# Shaping a nanobody against a YcgL domain

A glutamate on one of the target's helices is the most distinctive residue of this site: in the starting model, both CDR1 and CDR2 of the nanobody gather around it. The target is the YcgL domain-containing protein EPO03_09340 from Gammaproteobacteria. All structures and binding changes here are computed predictions, and none is measured.

Target: MTSADKVLCKVYRSPRRGELYLYVTREQDLAPVPDDLLQRFGTPELALTLALTPDRTLARANTGEVLAALHERGWFLQLPPLPDAGIAAIAGRNEKLPRGG

Starting nanobody: EVQLVESGGGLVQAGGSLRLSCAASGFTFSRNIMTWYRQAPGKEREWVAAITSVGTAVYADSVKGRFTISRDNSKNTVYLQMNSLKPEDTAVYYCNVSELSSDLRRYEYWGQGTQVTVSS

Predicted complex (target, then binder):
Amino acid sequence: MTSADKVLCKVYRSPRRGELYLYVTREQDLAPVPDDLLQRFGTPELALTLALTPDRTLARANTGEVLAALHERGWFLQLPPLPDAGIAAIAGRNEKLPRGG
Amino acid sequence: EVQLVESGGGLVQAGGSLRLSCAASGFTFSRNIMTWYRQAPGKEREWVAAITSVGTAVYADSVKGRFTISRDNSKNTVYLQMNSLKPEDTAVYYCNVSELSSDLRRYEYWGQGTQVTVSS
């Protein structure tokens, strides 16, 4: 059982979208990742491996959230930051309303 | 509509304690990772603690051993117990949740923040 303080990770990059990265544990690899996520992500390309600890700074991700996600479900999808105000209202009420894509 | 409302901030002397609360609504609280952040004047927002849906906690090194994150799923509330407070803990504290949509977009929701001021 991996401690929540330190997780041995693989980081995959998407061939379809720049700045889209998928963190997984070394132990489970891609096994816990939902099939529909992998379909949209594309064929994962291994970018690096690392030991993720709370003091590790990540350029585009919150280390605490990544560690918690890896512990809870075995994967974390890193996206570019979104504007603070632009999306929250729709996600709270009707996720099918934005049909763009 | 997703709402996060932080409370419990205030002015406290160094060495003191405060307990922050974040009341949540508009999403399935019991299935989400919840995170506390803080932002001091002139600094970038930084994570403080996160808690999984089953109560497993992770902490930033700067607060480990002094702060405790917890959750009460029956009250849709996440807490941050802050002990042994130091002047460098002075910041606005924010509660956060993020969700991943089916189109691979991340929706982040933030509260208004609650001010914590630690006097020396």

Numbering runs sequentially along each chain, with no antibody scheme. Target residues are labelled as such, and all others belong to the binder. Each variant is built on, and compared with, the current lead.

## The helix face and the patch around target W75

The first variant is T56→I + V58→I + L104→W. In CDR2, T56 has no stable contact and V58 lies against target A4 and G64, while L104 in CDR3 rests on target R40 and L77. After these substitutions, the binder shows a large predicted gain in affinity, and this becomes the current lead.

The pose shifts. I56 reaches target H71, I58 covers target L67, A68 and H71, and W104 spreads over target P34, D36, L37, R40 and W75. In the framework, L4 and Y37 gain hydrogen bonds to target N94 and E65, respectively. Larger nonpolar side chains probably bury more surface at both patches, though the credit cannot be divided.

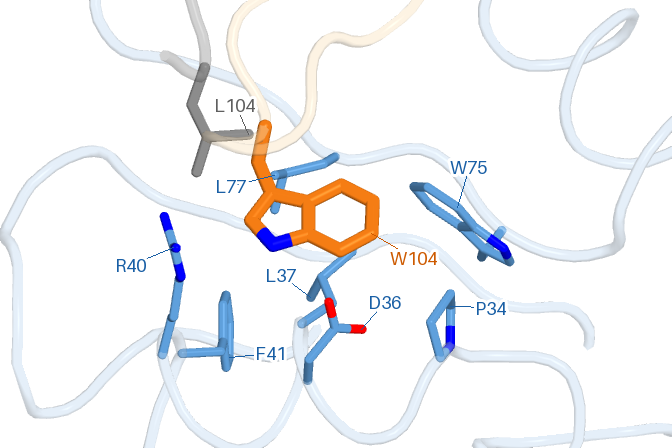
L104→W among target P34, L37, R40 and W75, with the old side chain gray, the new one orange and target residues blue. Throughout, dashed lines are the polar contacts of just the one model drawn; some don't hold up in repeat predictions, and the text doesn't count them.

I56→Q + Y109→N replaces the isoleucine on target H71 and a CDR3 tyrosine lying along target E95 and K96. Predicted binding goes down sharply. Q56 only grazes the histidine, N109 finds no lasting partner, and the pose moves, costing W104 its contact with target W75. The polar amides likely give less packing surface than the groups they replace.

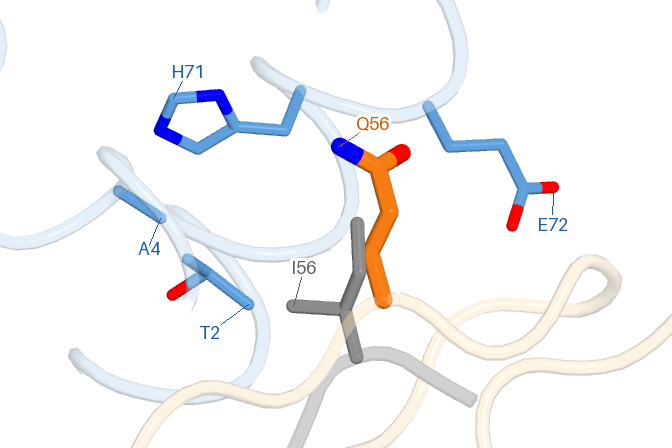
I56→Q near target H71 and E72.

## Around target E72 and the C-terminal tail

In I33→K + R106→S + E108→D, the CDR1 isoleucine starts out against target A68 and E72. R106 touches target F76 and L79 and hydrogen-bonds to the backbone of target L77, R99 and G101. E108 pairs backbones with target L97 and forms a salt bridge with target R99. This variant is predicted to bind much less tightly than the current lead. It has no reliable pose, so new contacts cannot be read. Lysine may be hard to bury against the helix, and serine lacks arginine's reach.

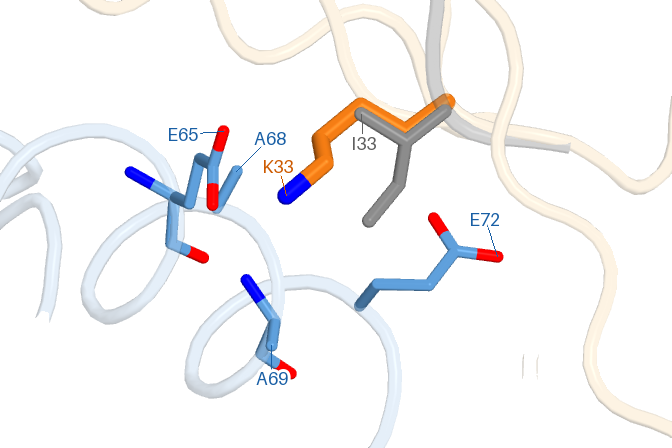
I33→K overlaid on the earlier pose, beside target A68 and E72.

R31→K + S98→D + E108→D changes a CDR1 residue that skims target E72, a CDR3 serine without a steady partner, and the glutamate paired with target R99. It comes out as a far worse binder in the prediction, with no dependable placement. The old contacts explain little, although D98 could bring unwelcome charge near target E65.

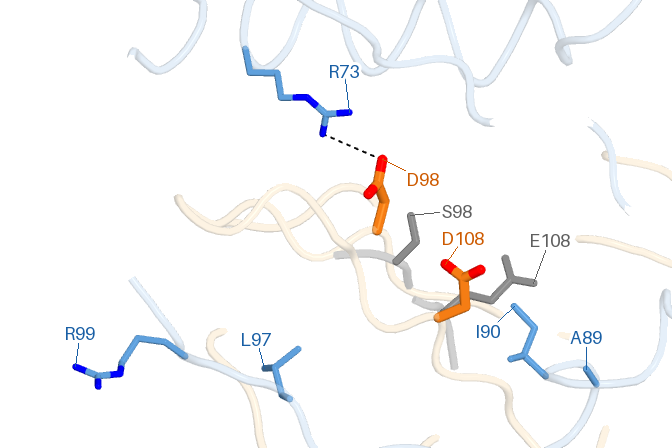
E108→D and S98→D with target R73, L97 and R99.

S53→F + Y59→D + R105→Y involves a CDR2 serine that hydrogen-bonds to target E72 through both backbone and side chain. Y59 only brushes target P54, as R105 does target L79 and L82. With these substitutions, binding is expected to be badly compromised. The docking is uncertain, but losing the serine hydroxyl is the most obvious liability.

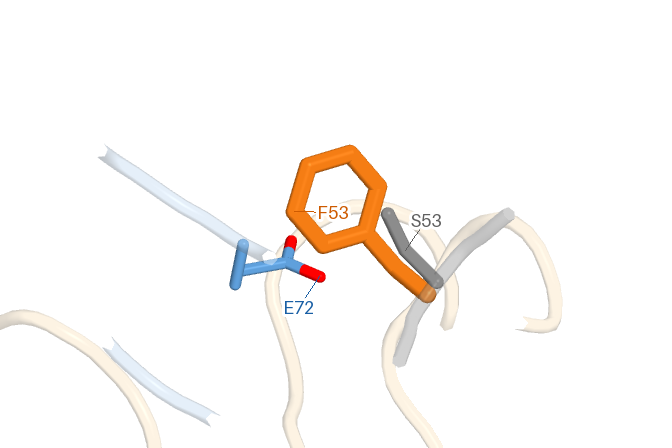
S53→F overlaid on the earlier pose, next to target E72.

S53→A + I58→T + Y107→E alters the same serine, the isoleucine on target L67, A68 and H71, and a CDR3 tyrosine against target K96, L97 and P98. The binder shows a large predicted loss in affinity, and no clear pose emerges. Each substitution removes a hydrogen-bonding group or nonpolar surface, so any could contribute.

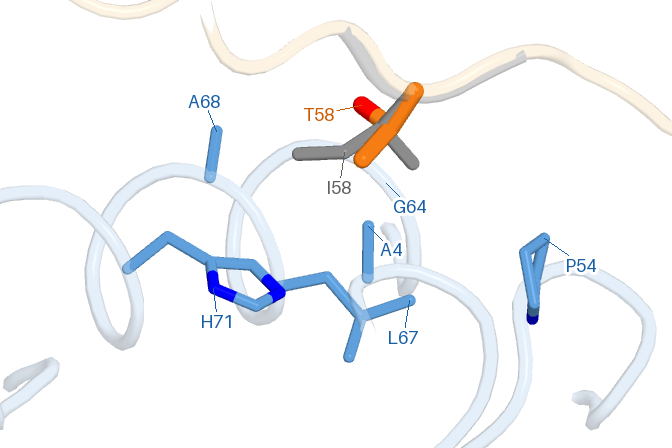
I58→T overlaid on the earlier pose, facing target L67, A68 and H71.

A57→E + W104→D pairs a CDR2 position that has no steady contact with the tryptophan covering target P34, L37 and W75 and their neighbours. Computed binding falls steeply, leaving no trustworthy pose. Aspartate probably cannot cover this largely nonpolar patch, and it may be repelled by target D36.

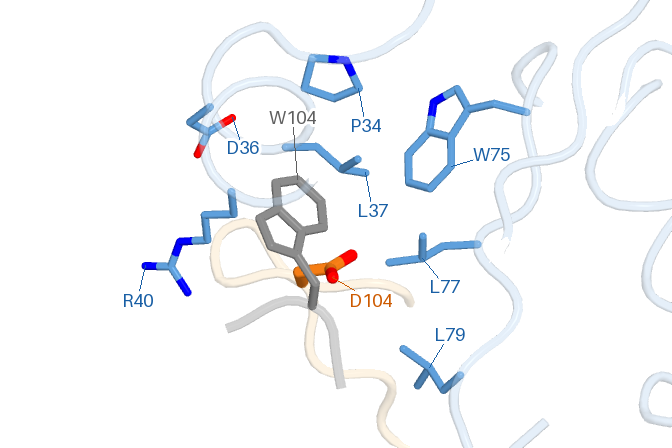
W104→D overlaid on the earlier pose, among target P34, D36, L37 and W75.

S53→M + Y59→F + Y109→K revisits the serine on target E72, the tyrosine near target P54 and the one along target E95 and K96. This variant is modelled as binding much less tightly, and its placement is unresolved. Methionine has no hydroxyl to offer the glutamate, and K109 may sit uncomfortably close to target K96.

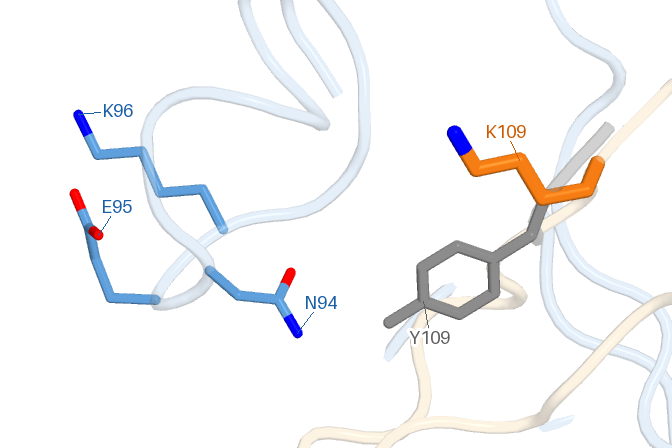
Y109→K with target N94, E95 and K96.

T52→H + I58→S + E108→D touches the CDR2 threonine against target H71 and E72, the isoleucine on the same helix, and the salt bridge to target R99. The prediction is a far worse binder with no convincing pose. Histidine may crowd the helix, while serine would give up most of the packing at 58.

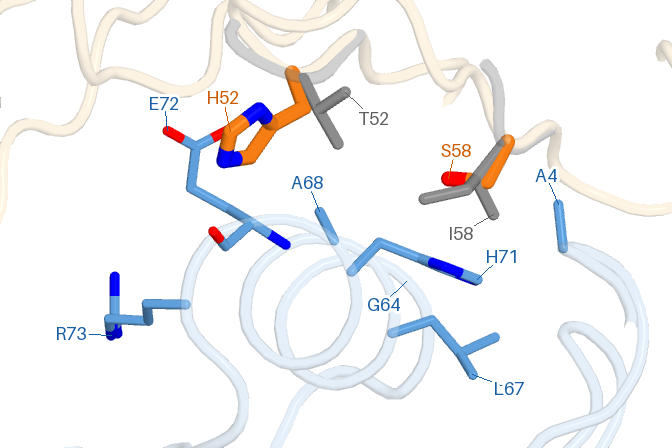
T52→H and I58→S overlaid on the earlier pose, along target L67, A68, H71 and E72.

I33→T + Y109→I exchanges the residues resting on target A68 and E72 and on target E95 and K96. Binding would probably be severely compromised, according to the prediction. There is no firm pose to inspect, but both replacements are smaller and plausibly leave surface uncovered.

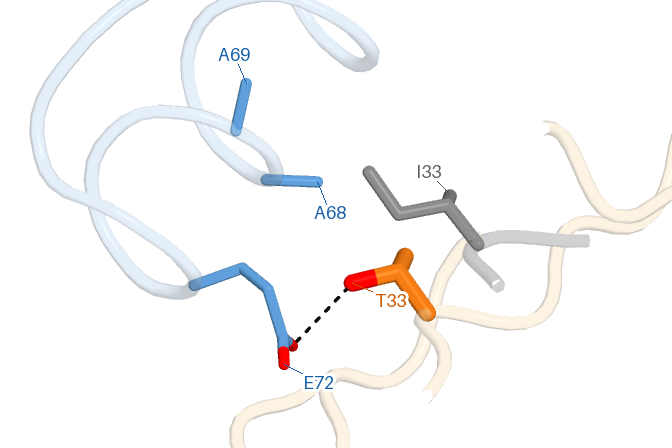
I33→T beside target A68, A69 and E72.

## Target R99 and the edges of CDR2

V54→K + E108→D combines a CDR2 valine that makes no stable contact with the glutamate bound to target L97 and R99. After these substitutions, the binder shows a clear predicted gain in affinity, and the variant takes over as the current lead.

D108 keeps both the backbone pairing and the salt bridge, while K54 just reaches target E72. The lysine may complement the acidic helix, or the shorter acid may fit the tail better, but the contacts do not settle it. E108→D is evidently tolerated here, which casts suspicion on its companions in the earlier variants.

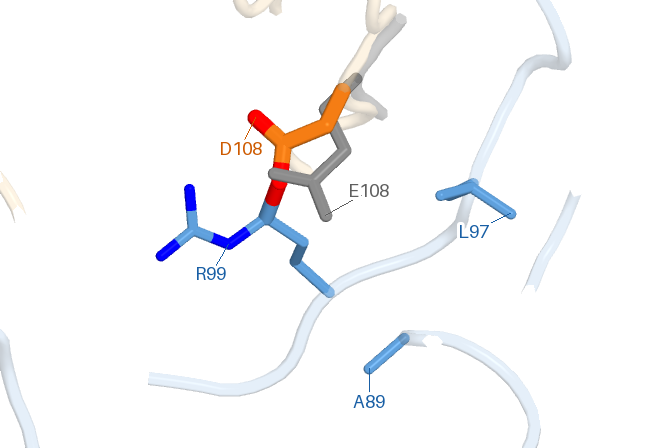
E108→D with target A89, L97 and R99.

A57→T + D108→Y changes an alanine whose backbone now hydrogen-bonds to target S3, along with the aspartate on target L97 and R99. Predicted binding stays about where it is, so the current lead is kept. T57 only grazes target S3, and Y108 packs against and hydrogen-bonds to target E65. W104 trades target P34 and W75 for target L77, and Y37 loses its bond to target E65. Gains and losses seem to cancel, suggesting that the salt bridge is replaceable.

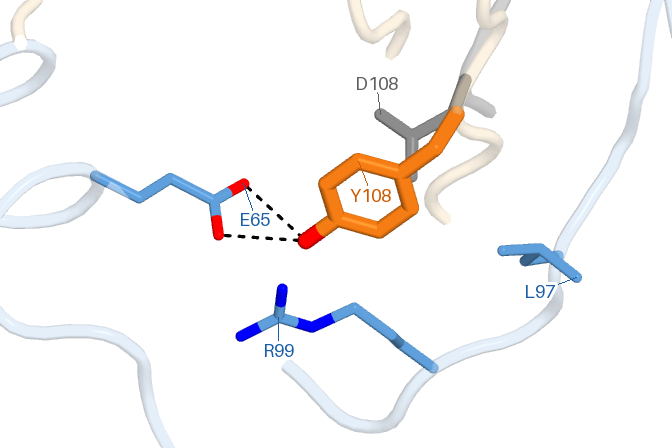
D108→Y with target E65, L97 and R99.

## The CDR2 core and the CDR3 tip

S53→K + I58→T + Y107→F alters the hydrogen bonds to target E72, the packing on target L67, A68 and H71, and the ring against target K96, L97 and P98. The variant is predicted to bind much less tightly and has no reliable pose. Lysine could in principle pair with the glutamate, but it may be too long for the serine's place, and threonine again trims the nonpolar surface at 58.

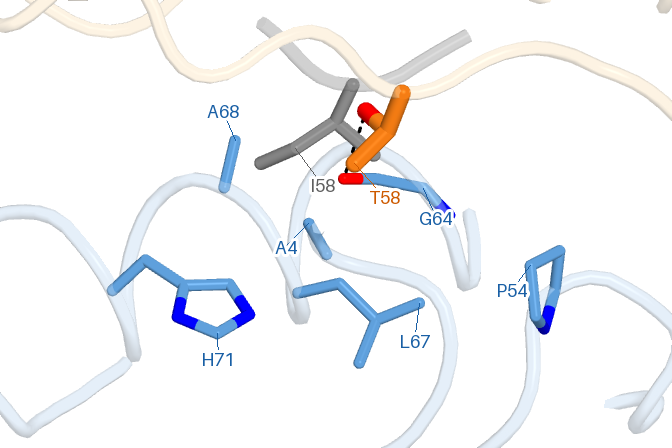
I58→T with target L67, A68 and H71.

W104→R + R105→S + R106→G rewrites the CDR3 tip. W104 covers target P34, D36, L37 and W75, R105 rests on target L79, and R106 touches target F76 while bonding to the backbone of target R99, G100 and G101. It is a far worse binder in the model, with uncertain docking. Much packing surface disappears at once, and glycine may also loosen the loop.

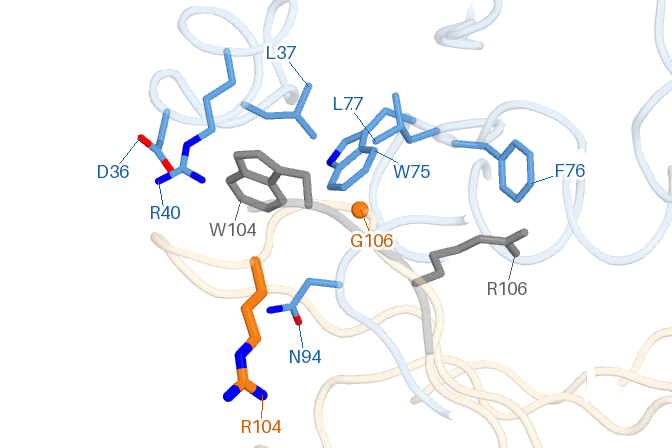
W104→R and R106→G near target L37, R40, W75 and F76.

I51→L + T52→H + A57→M takes in a CDR2 residue with no steady contact, the threonine on target H71 and E72, and the alanine bonded to target S3. Binding is expected to suffer badly, and no pose can be trusted. Histidine at 52 again accompanies a loss, consistent with limited room, though the other substitutions could distort the loop.

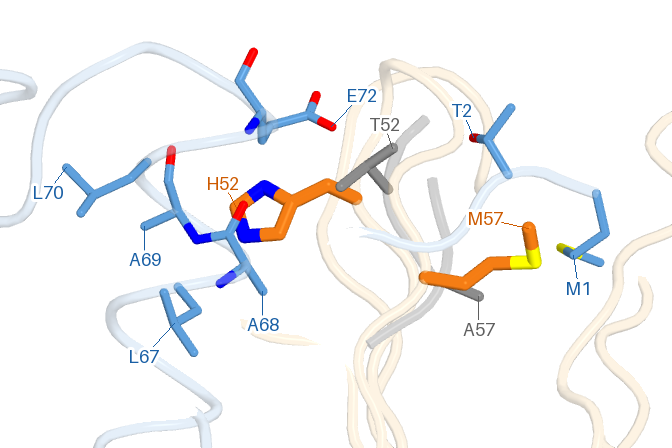
T52→H and A57→M overlaid on the earlier pose, near target T2, A68 and E72.

A57→Q + S98→D replaces that alanine and a serine that now brushes target R99. The binder shows a large predicted loss in affinity and no settled pose. Such light contacts hardly explain it. Both variants carrying D98 fare poorly, so nearby target E65 may matter more than a possible pairing with target R99.

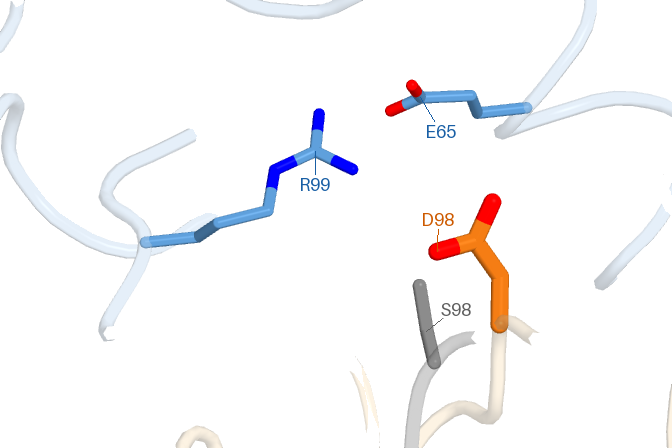
S98→D overlaid on the earlier pose, with target E65 and R99.

I33→W + I56→Q + L100→V changes the side chains on target A68 and E72, on target H71 and, in CDR3, on target W75. Modelled binding goes down a long way, with no dependable placement. Tryptophan may be too bulky at 33, while the other substitutions probably thin out nonpolar contact.

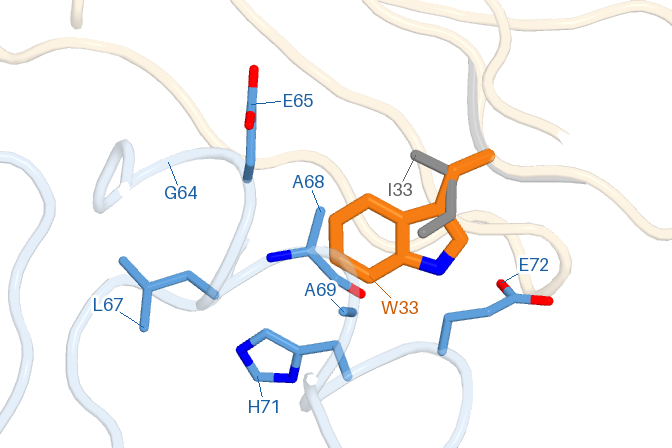
I33→W overlaid on the earlier pose, against target A68, A69 and E72.

T52→E + D108→Y replaces the threonine against target H71 and E72 and the aspartate paired with target R99. This variant is predicted to bind much less tightly, and its pose is unclear. Since Y108 was tolerated alongside T57, the likelier culprit is E52, which would put an acid against target E72.

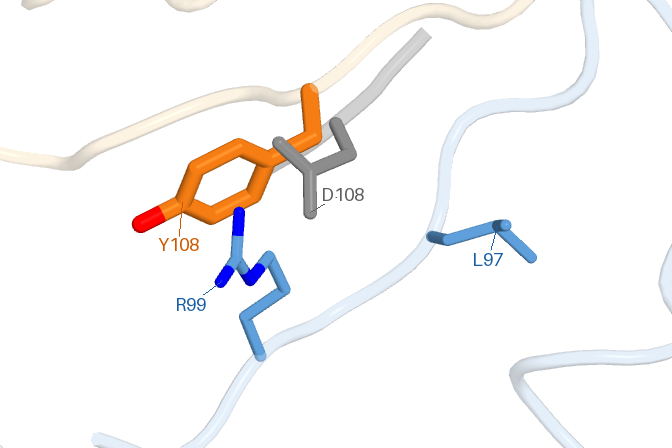
D108→Y overlaid on the earlier pose, beside target L97 and R99.

W104→K + R105→F + R106→S changes the residues that contact the target W75 patch, target L79, and target F76 and the tail. The prediction is a far worse binder without a credible pose. As with the other charged replacements at 104, the broad ring is probably missed, and serine would also forfeit the long side chain at 106.

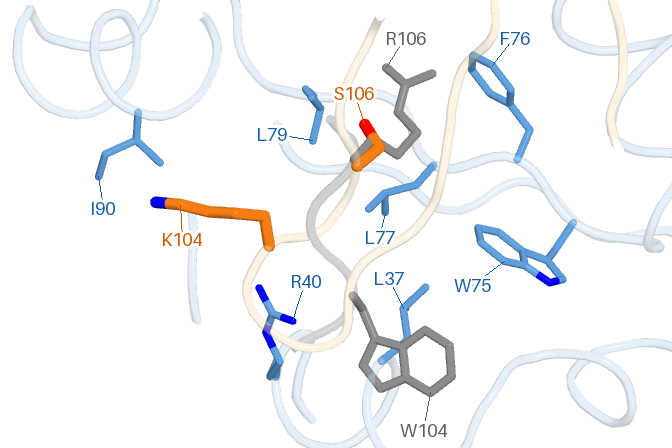
R106→S and W104→K among target L37, R40, W75 and F76.

## What this target wants from a binder

The best design carries V54→K + T56→I + V58→I + L104→W + E108→D. It is predicted to bind far better than the starting nanobody, with moderate confidence in the modelled interface.

Its sequence: EVQLVESGGGLVQAGGSLRLSCAASGFTFSRNIMTWYRQAPGKEREWVAAITSKGIAIYADSVKGRFTISRDNSKNTVYLQMNSLKPEDTAVYYCNVSELSSDWRRYDYWGQGTQVTVSS

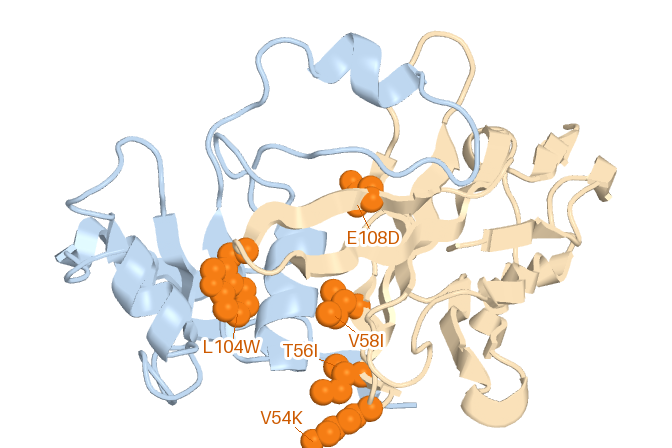
The whole final complex, with the target pale blue, the binder pale orange and the side chains that differ from the start as orange spheres.

Every variant changes several residues, so these preferences are inferences. On the target helix from L67 to E72, the predictions favor medium-sized nonpolar side chains, namely isoleucine at binder positions 33, 56 and 58. Beside target E72 they favor the small hydroxyl residues T52 and S53, with lysine acceptable at the more peripheral 54.

On the patch formed by target P34, L37 and W75, they favor a large aromatic at 104, supported by L100. Along the target's tail they favor the long R106, rings at 107 and 109, and backbone pairing that extends to framework W110. Position 108 is more forgiving: aspartate keeps the salt bridge to target R99, while tyrosine can turn to target E65.

The predictions argue against charge at 104, smaller or more polar residues at 33, 56 and 58, and extra bulk at 33, 52 or 53. They also disfavor acids at 52 or 98, long side chains at 57, and cutting back the side chains that lie along the target's tail.